A binder for this site on the serine-protein kinase RsbW, from the Bacteroidota/Chlorobiota group, faced a mixed chemical problem. The target's strands placed hydrophobic side chains among lysines, an arginine and a glutamate, while a neighbouring loop carried aspartates and other polar residues. Covering such a surface meant displacing water from the nonpolar groups without leaving the polar ones short of partners.

Target sequence: MEKINKIRVSSSTKNLAKLRNFIEKNAIDSGIDDSTINQIIMSVDEACTNIIKHAHKFNENETIDVETKSDKGQFKIILMYKGKGFDPNDLSSPDMKEYFNNFKVGGLGVPIMKKFMNKIEYVRLNSDKNFLTLIKYL

Starting binder, a 115-residue nanobody (VHH): EVQLVESGGGLVQAGESLRLSCAASGSTDDIHAMGWYRQPPGKQREGVAAIMGSGDTYYAESVKGRFAISKANAKNTVYLQMNSLRPEDTAVYYCKVYTFYADYWGQGTQVTVSS

Structure prediction before any mutation:
């Protein structure tokens, strides 16, 4: 019987609790302590909130695919989503400038992700597939 | 700044293989992902494959199982092994790198697959 390390949720803030439980279970199974789990969950919450608001514009017909991987002393959370994404590492891009303009009142999730995660990786294969990876060292 | 040089393109018959290379130079310590994109004749540029600094790979559905992306032990070179080529794989192939400051594109290399 394979471990469940993937989940698909509709793009709705109502699903953040379900996603948090999924992340927590997989992190516990990987031997991660509570303080680190909380840091991971806060980072995933910020990432998903940004996707819901910015890429999906609250369209609940959109989905976010989430996968966890634990290997080589790392715990990874991989978010795959359609729409206009942005590379949180590229501070000079037009996409990042649009992100800041759209979220200036509500604060910025990128500093939280960068504070709590050891690495953030991003790639966009085409106009409608984005892969965002949050990596915590164990 | 990062400079990219693609190589390995050419003319081949359907069913044959090619291997593309992309060598990055300059400020390469900040690279967190690399990828291959292509622009078929008369169409928009589309993503083909990507490899993360952490080693994870991603592929467009049209090439999954036929193409393989990899990187050299030196983190500065990415490869695209293209097997079982089809005429619809004909395109200019571009290397792209993602850094912590900016994204960079190569000049492109032509791949032509005849039937």
């Amino acid at each position: 019987m394979e471990k469940i390390n993937k989940i698909r949720v509709s793009s709705s803030t109502k699903n953040l609790a379900k996603l948090r439980n999924f992340i927590e279970k997989n992190a516990i199974d990987s031997g991660i302590d509570d303080s680190t789990i909380n840091q991971i969950i806060m980072s995933v919450d910020e990432a998903c909130t940004n996707i819901i608001k910015h890429a999906h514009k609250f369209n609940e017909n959109e989905t976010i695919d989430v996968e966890t991987k634990s290997d080589k002393g790392q715990f990874k959370i991989i978010l795959m989503y359609k729409g206009k994404g942005f590379d949180p590492n590229d501070l000079s891009s037009p996409d990042m400038k649009e992100y800041f303009n759209n979220f200036k009142v509500g604060g910025l999730g990128v500093p939280i992700m960068k504070k709590f995660m050891n690495k953030i990786e991003y790639v966009r294969l085409n106009s409608d597939k984005n892969f965002l990876t949050l990596i915590k060292y164990l | 700044e990062v400079q990219l040089v693609e190589s390995g393109g050419g003319l081949v018959q359907a069913g044959e293989s090619l291997r593309l290379s992309c060598a990055a130079s300059g400020s390469t310590d900040d690279i967190h992902a690399m990828g291959w994109y292509r622009q078929p004749p008369g169409k928009q540029r589309e993503g083909v494959a990507a490899i993360m600094g952490s080693g994870d790979t991603y592929y467009a559905e049209s090439v999954k199982g036929r193409f393989a992306i990899s990187k050299a032990n030196a983190k500065n070179t990415v490869y695209l092994q293209m097997n079982s080529l089809r005429p619809e794989d004909t395109a200019v192939y571009y290397c792209k790198v993602y850094t912590f400051y900016a994204d960079y594109w190569g000049q492109g290399t032509q791949v032509t697959v005849s039937s």

All structures and binding outcomes here were predicted by computer rather than measured. Numbering ran sequentially along each chain and followed no antibody scheme. Each mutant was made from, and compared with, the best design so far, called the baseline.

The first mutant carried A102G in the binder's CDR3. The starting design could not be placed reliably on the target, so the alanine's contacts were unknown. After A102G, the binder showed a predicted gain in affinity, and this mutant became the baseline. G102 lightly brushed target D90 and S92. Such faint contact explained little, although glycine may have allowed the loop a more suitable backbone shape.

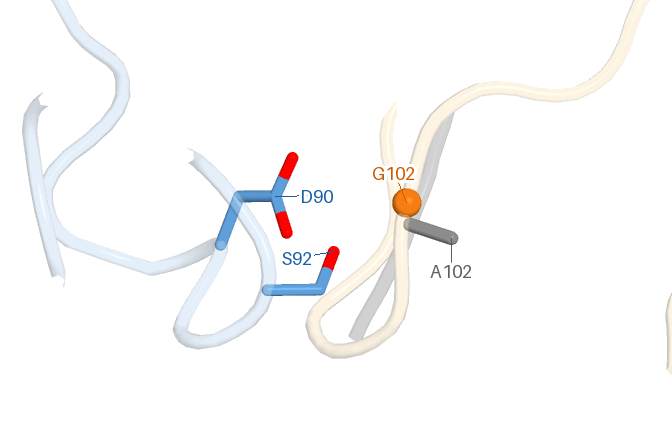
A102G beside target D90 and S92, with the old side chain in gray, the new in orange and target residues in blue. Throughout, dashed lines are the polar contacts of just the one model drawn; a bond that most other predictions lack is treated as absent in the text.

H32N changed a CDR1 histidine that hydrogen-bonded to target D87, N89 and the backbone of Y122, and lay against N89, E121 and Y122. Incorporating it sharply reduced predicted affinity, so the baseline stayed. No dependable binding pose remained. Asparagine could also form hydrogen bonds, but probably lacked the reach and ring surface to bridge the target's loop and strand.

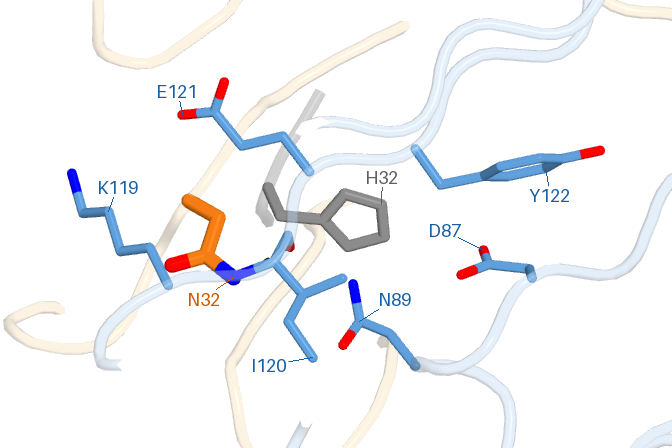
H32N with target D87, N89, E121 and Y122.

T99N replaced a CDR3 threonine that only grazed target D87 and D90. In this mutant, predicted recognition of the target was far poorer, and T99 was kept. The binder no longer had a convincing placement. The threonine's slight contacts did not account for this, so it may have mattered for the shape of CDR3.

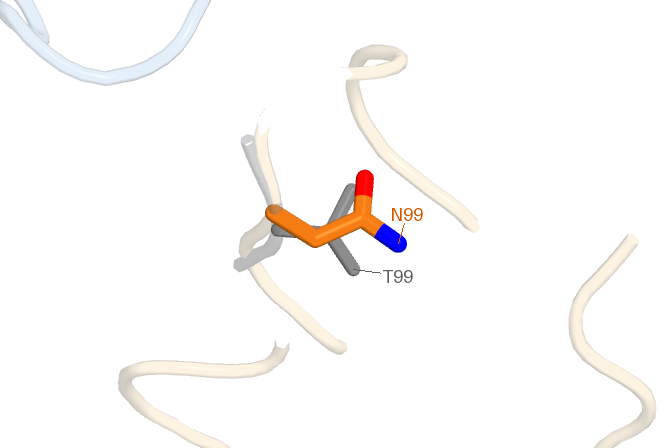
T99N, with no target residue near enough to be drawn.

Y59W+D103G paired changes in CDR2 and CDR3. Binder Y59 had marginal contact with target L125 and K129, while binder D103 sat close to the like charges of target D87 and D90. Relative to the baseline, the pair made a far better predicted binder, and both changes were carried forward. W59 skimmed the same residues as the tyrosine, and G103 had no stable target contact. Relief of charge repulsion was a plausible reason, but neither change was tested alone.

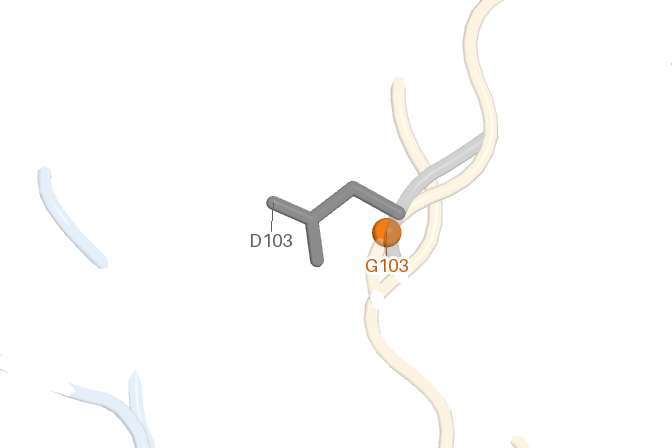
D103G, with no target residue close enough to appear.

H32N+Y98T combined the earlier histidine change with one in CDR3. Binder H32 linked target D87 and N89 to the strand at E121 and Y122, while binder Y98 rested on target Y122 and V123 and hydrogen-bonded to the backbone of R124. After these changes, the binder showed a large loss in computed affinity, and neither was kept. No reliable pose emerged, presumably because the smaller side chains could not replace the rings.

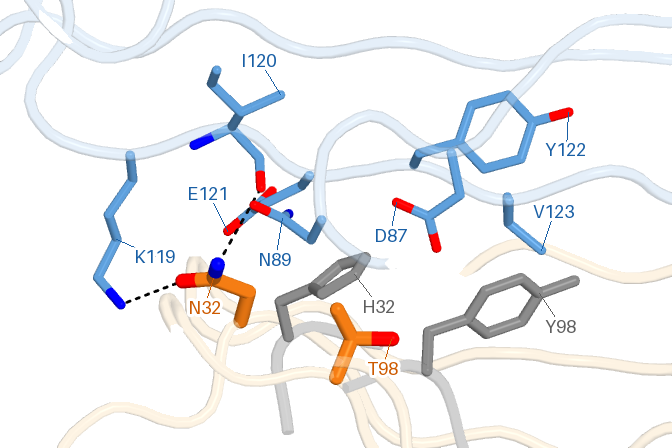
H32N+Y98T with target D87, N89 and the stretch from K119 to V123.

Y98T was then made alone, removing the ring that met target Y122 and V123 and bonded to the R124 backbone. Incorporating it greatly reduced modelled affinity, and the baseline stood. Again the binder could not be placed with confidence. This isolated the tyrosine's importance: threonine offered a hydroxyl too, but probably on too short a side chain to reach the strand.

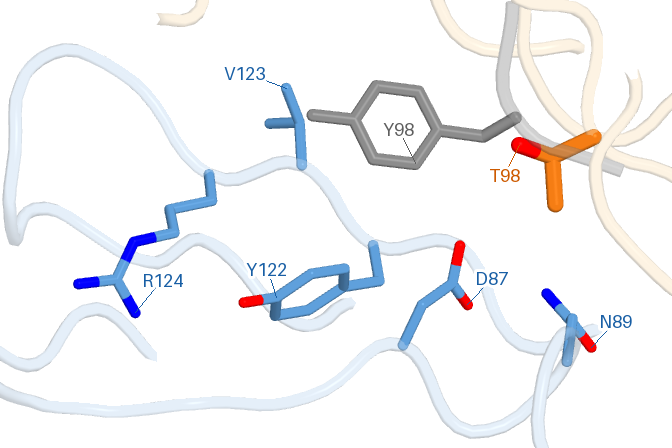
Y98T with target Y122, V123 and R124.

H32N was next repeated alone on the current baseline, where the histidine still bonded to target D87, N89 and the Y122 backbone. In this mutant, predicted recognition was far poorer, and H32 stayed. There was no well-defined pose, so the gain from Y59W+D103G had apparently not made the histidine's polar network dispensable.

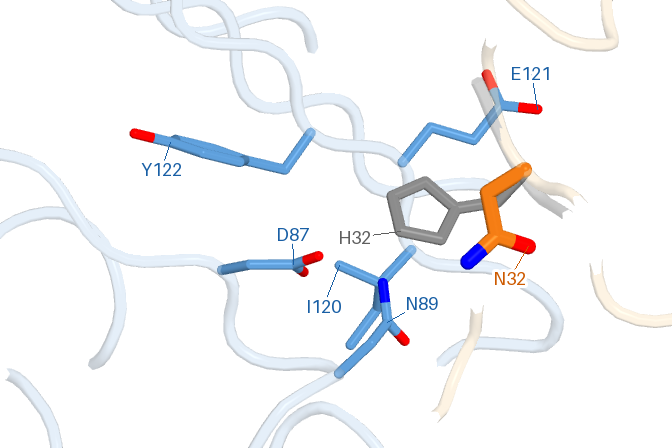
H32N laid onto the earlier design's pose, with target D87, N89, E121 and Y122.

Y58K changed a CDR2 tyrosine that leaned against target F131. Relative to the baseline, it made the nanobody a much poorer predicted binder and was dropped. No trustworthy arrangement of the complex remained. A flexible, charged lysine was probably a poor substitute for a flat ring against phenylalanine.

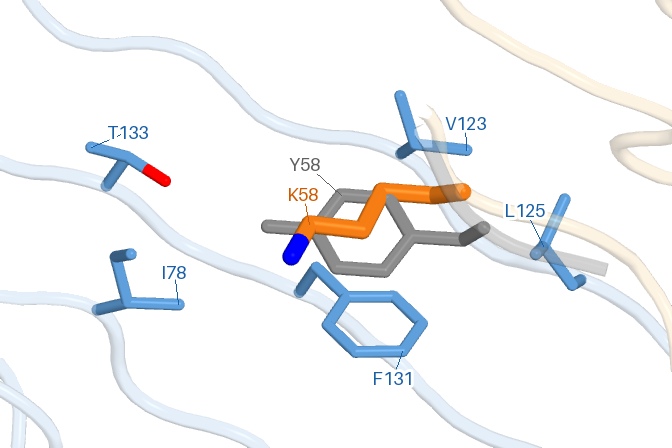
Y58K among target I78, V123, L125, F131 and T133.

D56E lengthened a CDR2 aspartate that formed salt bridges with target K69 and K76. After D56E, the binder showed a steep loss in predicted affinity, so the aspartate was retained. The mutant had no reliable pose. Because the charge was unchanged, the result suggested that the carboxylate needed precise placement, which one extra methylene could spoil.

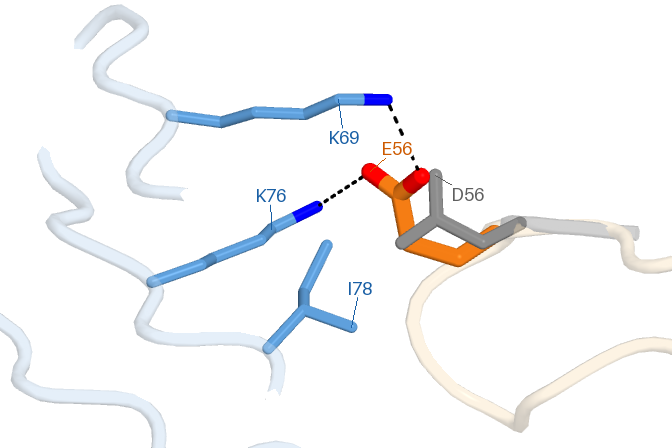
D56E with target K69, K76 and I78.

D56S put a small, neutral residue in place of the same partner of target K69 and K76. Incorporating it strongly reduced computed affinity, and it was discarded. S56 made only glancing contact with K76, and binder S54 lost a hydrogen bond to that lysine. Together with D56E, this implied that the position needed both a short side chain and a negative charge.

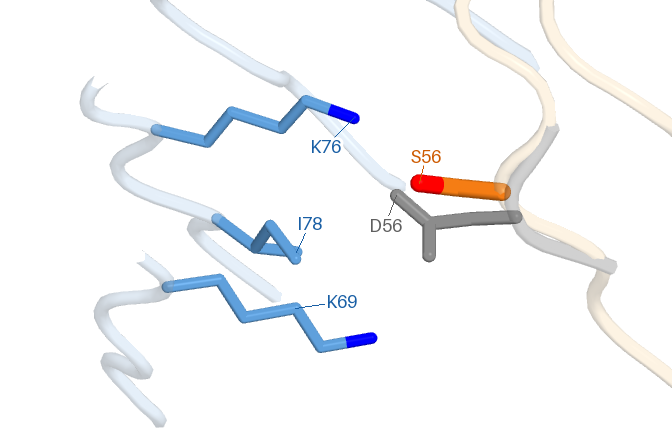
D56S with target K69, K76 and I78.

Y101E changed a CDR3 tyrosine that just reached target D90. In this mutant, predicted recognition was better, and it became the new baseline. E101 lightly touched target D90 and S92. These contacts did not explain the gain, and charge alone would have argued against adding a glutamate near an aspartate.

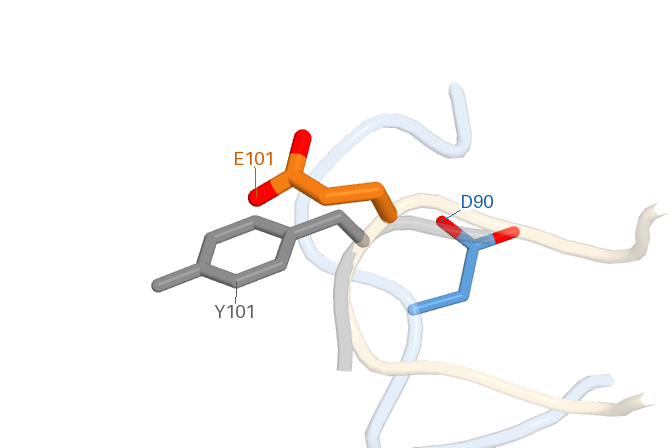
Y101E beside target D90.

F100N+E101Y restored that tyrosine and changed its neighbour. Binder F100 lay against target N89 and shared a backbone-to-backbone hydrogen bond with L91, while binder E101 grazed target D90 and S92. Relative to the baseline, the pair gave a roughly equivalent predicted binder and was not adopted. N100 still pressed against N89 but lacked the L91 bond, and Y101 brushed target D90, L91 and S92. A ring at position 100 therefore seemed dispensable, at least alongside Y101, although the two changes might have offset each other.

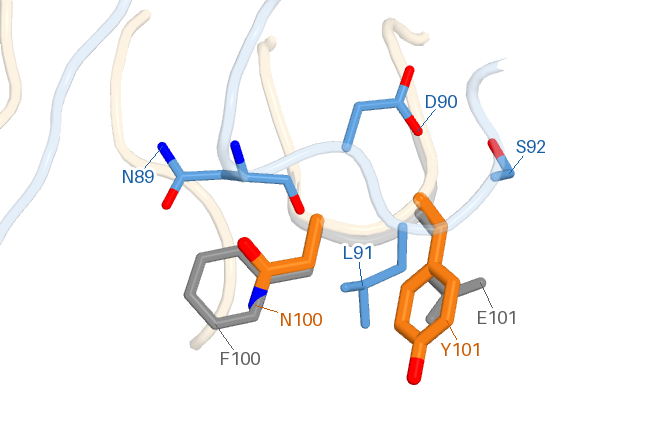
F100N+E101Y with target N89, D90, L91 and S92.

H32N+Y98T was tried again, now with E101 present. Binder H32 bonded to target D87 and N89 and lay against N89 and E121, and binder Y98 engaged target Y122, V123 and the R124 backbone. After the two changes, the binder showed a large predicted loss in affinity, leaving the baseline in place. The pose shifted, with N32 bonding to the backbone of target I120 and T98 only skimming D87 and N89.

The effects spread across the interface. Binder Y37 lost its bond to the target R124 backbone, and binder M52 left target Y122. New contacts from binder I31, G47 and Y58 to target K119, N126 and V123, respectively, evidently did not compensate. The original rings may have helped hold the binder in register along the strand.

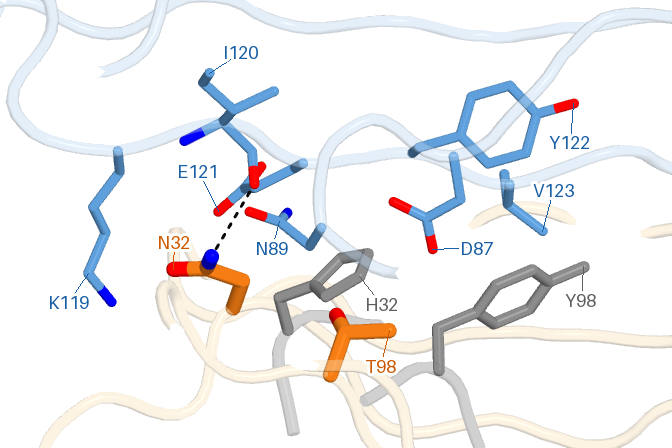
H32N+Y98T with target D87, N89, I120, Y122 and V123.

T99K introduced a positive charge at the CDR3 threonine that grazed target D87 and D90. Incorporating it sharply reduced predicted affinity, and it was not kept. K99 made faint contact with D87 and formed no salt bridge. The contacts again explained little, but both lysine and asparagine lacked threonine's beta branch, which may have supported the loop's conformation.

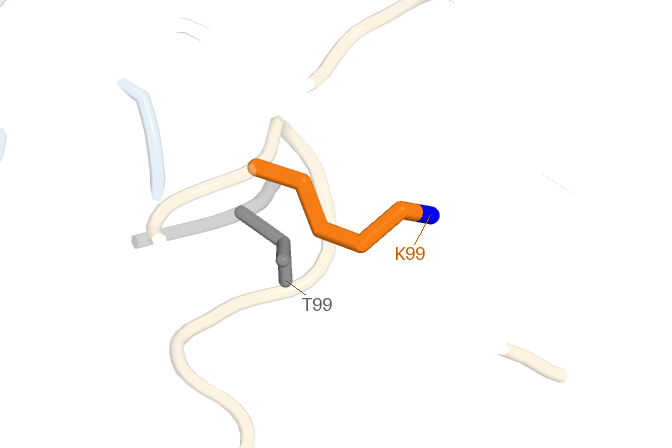
T99K, with no target residue near enough to be shown.

D56R reversed the charge of the CDR2 aspartate paired with target K69 and K76. In this mutant, modelled recognition was far poorer, and D56 remained. R56 found a salt bridge with target E67, binder F100 gained contact with target K119 and E121, and binder G102 formed a backbone bond with target N89. However, binder H32 lost its hold on target D87 and N89. Arginine was neither short nor acidic, and accommodating it near the lysines probably disturbed the wider interface.

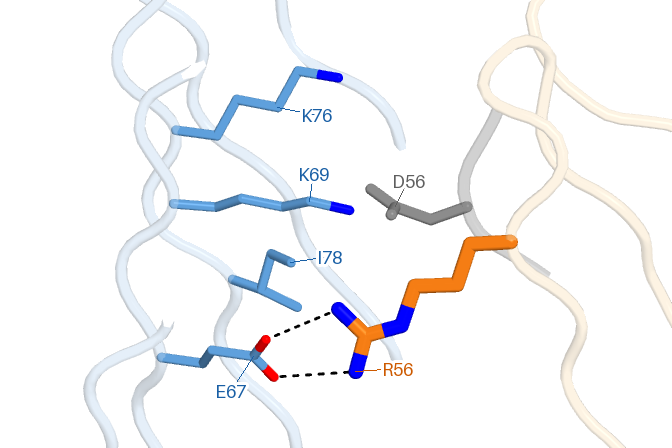
D56R with target E67, K69, K76 and I78.

T57K changed a CDR2 threonine that had no persistent contact with the target. Relative to the baseline, it made an approximately equivalent predicted binder and was not carried forward. K57 found no lasting partner either, suggesting that this side chain pointed away from the interface even though both its neighbours took part.

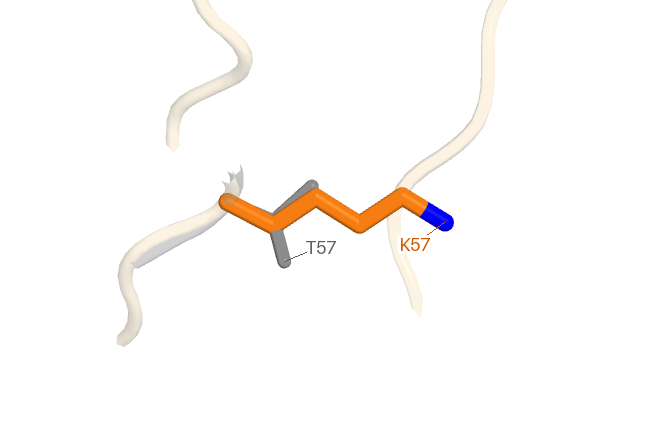
T57K, with no target residue close enough to be drawn.

Y98T+F100D replaced two CDR3 rings, the tyrosine on target Y122, V123 and the R124 backbone, and the phenylalanine that met target N89 and the L91 backbone. After these changes, the binder showed a loss in predicted affinity, and the baseline held. T98 settled against target N89, while D100 had no stable contact. Binder H32 lost its bonds to target D87 and N89 and met K119, binder Y37 lost its bond to target R124, and binder G47 gained a backbone-to-backbone bond with target N126. Losing the tyrosine probably contributed, but the contacts did not explain why the drop was milder than for Y98T alone on an earlier baseline.

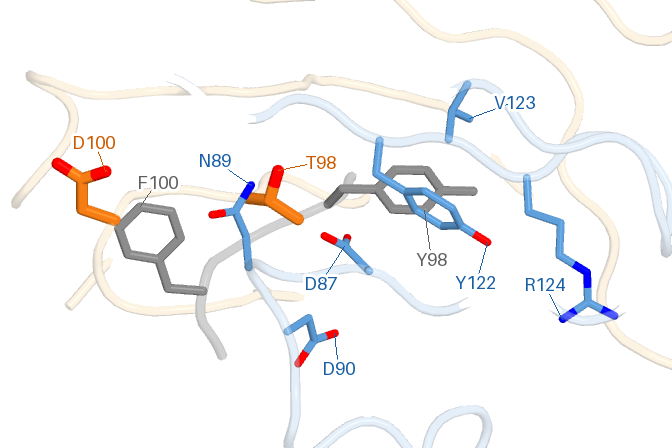
Y98T+F100D with target D87, N89, D90, Y122, V123 and R124.

T57K+F100D changed the CDR2 threonine that lacked a steady partner, together with the phenylalanine at target N89 and L91. Incorporating the pair reduced computed affinity, and neither change was kept. K57 again made no lasting contact, and D100 only brushed target N89 and D90. Since T57K alone had made little difference, F100D was the likelier cause. The similarly sized asparagine had been tolerated alongside Y101, so aspartate's charge may have been unwelcome this close to the acidic loop.

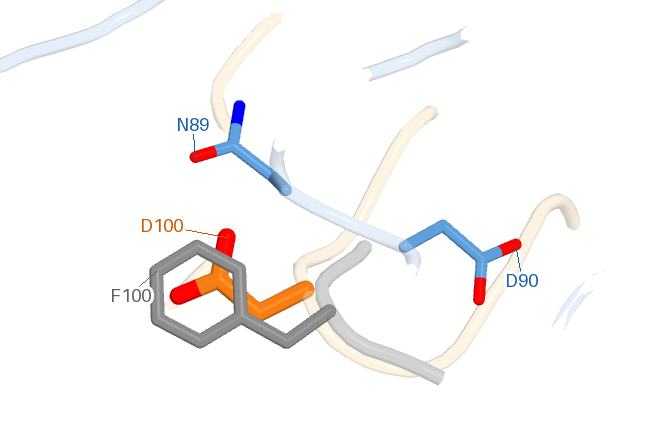
F100D beside target N89 and D90.

The best design overall was Y59W+Y101E+A102G+D103G. It was predicted to bind far better than the starting nanobody, although confidence in its modelled interface was only moderate.

Final sequence: EVQLVESGGGLVQAGESLRLSCAASGSTDDIHAMGWYRQPPGKQREGVAAIMGSGDTYWAESVKGRFAISKANAKNTVYLQMNSLRPEDTAVYYCKVYTFEGGYWGQGTQVTVSS

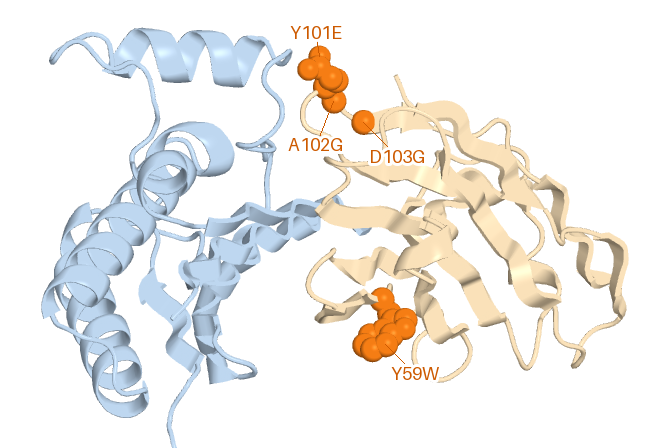
The whole final complex, with the target in pale blue, the binder in pale orange and the side chains that differ from the start as orange spheres.

Taken together, the predictions favored a binder with histidine at 32 to bond with target D87 and N89, and aspartate at 56 to pair with target K69 and K76. They also favored tyrosine at 58 against target F131, and at 98 along target Y122, V123 and the R124 backbone. Several untested positions supported these in the final model. Binder A50 and M52 supplied nonpolar contact around target V123, binder G53 and S54 bonded to target E121, with S54 also reaching K76, and framework Y37 and G47 bonded to target R124 and N126, respectively.

Near the target's acidic loop, the predictions favored threonine at binder position 99, phenylalanine or possibly asparagine at 100, glutamate at 101, and glycine at 102, whose backbone bonded to target D90 in the final model. Glycine at 103 was favored together with tryptophan at 59. The changes to avoid were swapping the rings at 32, 58 or 98 for polar or charged non-aromatic residues, altering the length or charge at 56, and replacing T99 with asparagine or lysine. Aspartate at 100, and probably at 103, was also disfavored, yet glutamate helped at 101, so charge near this loop had to be judged one position at a time.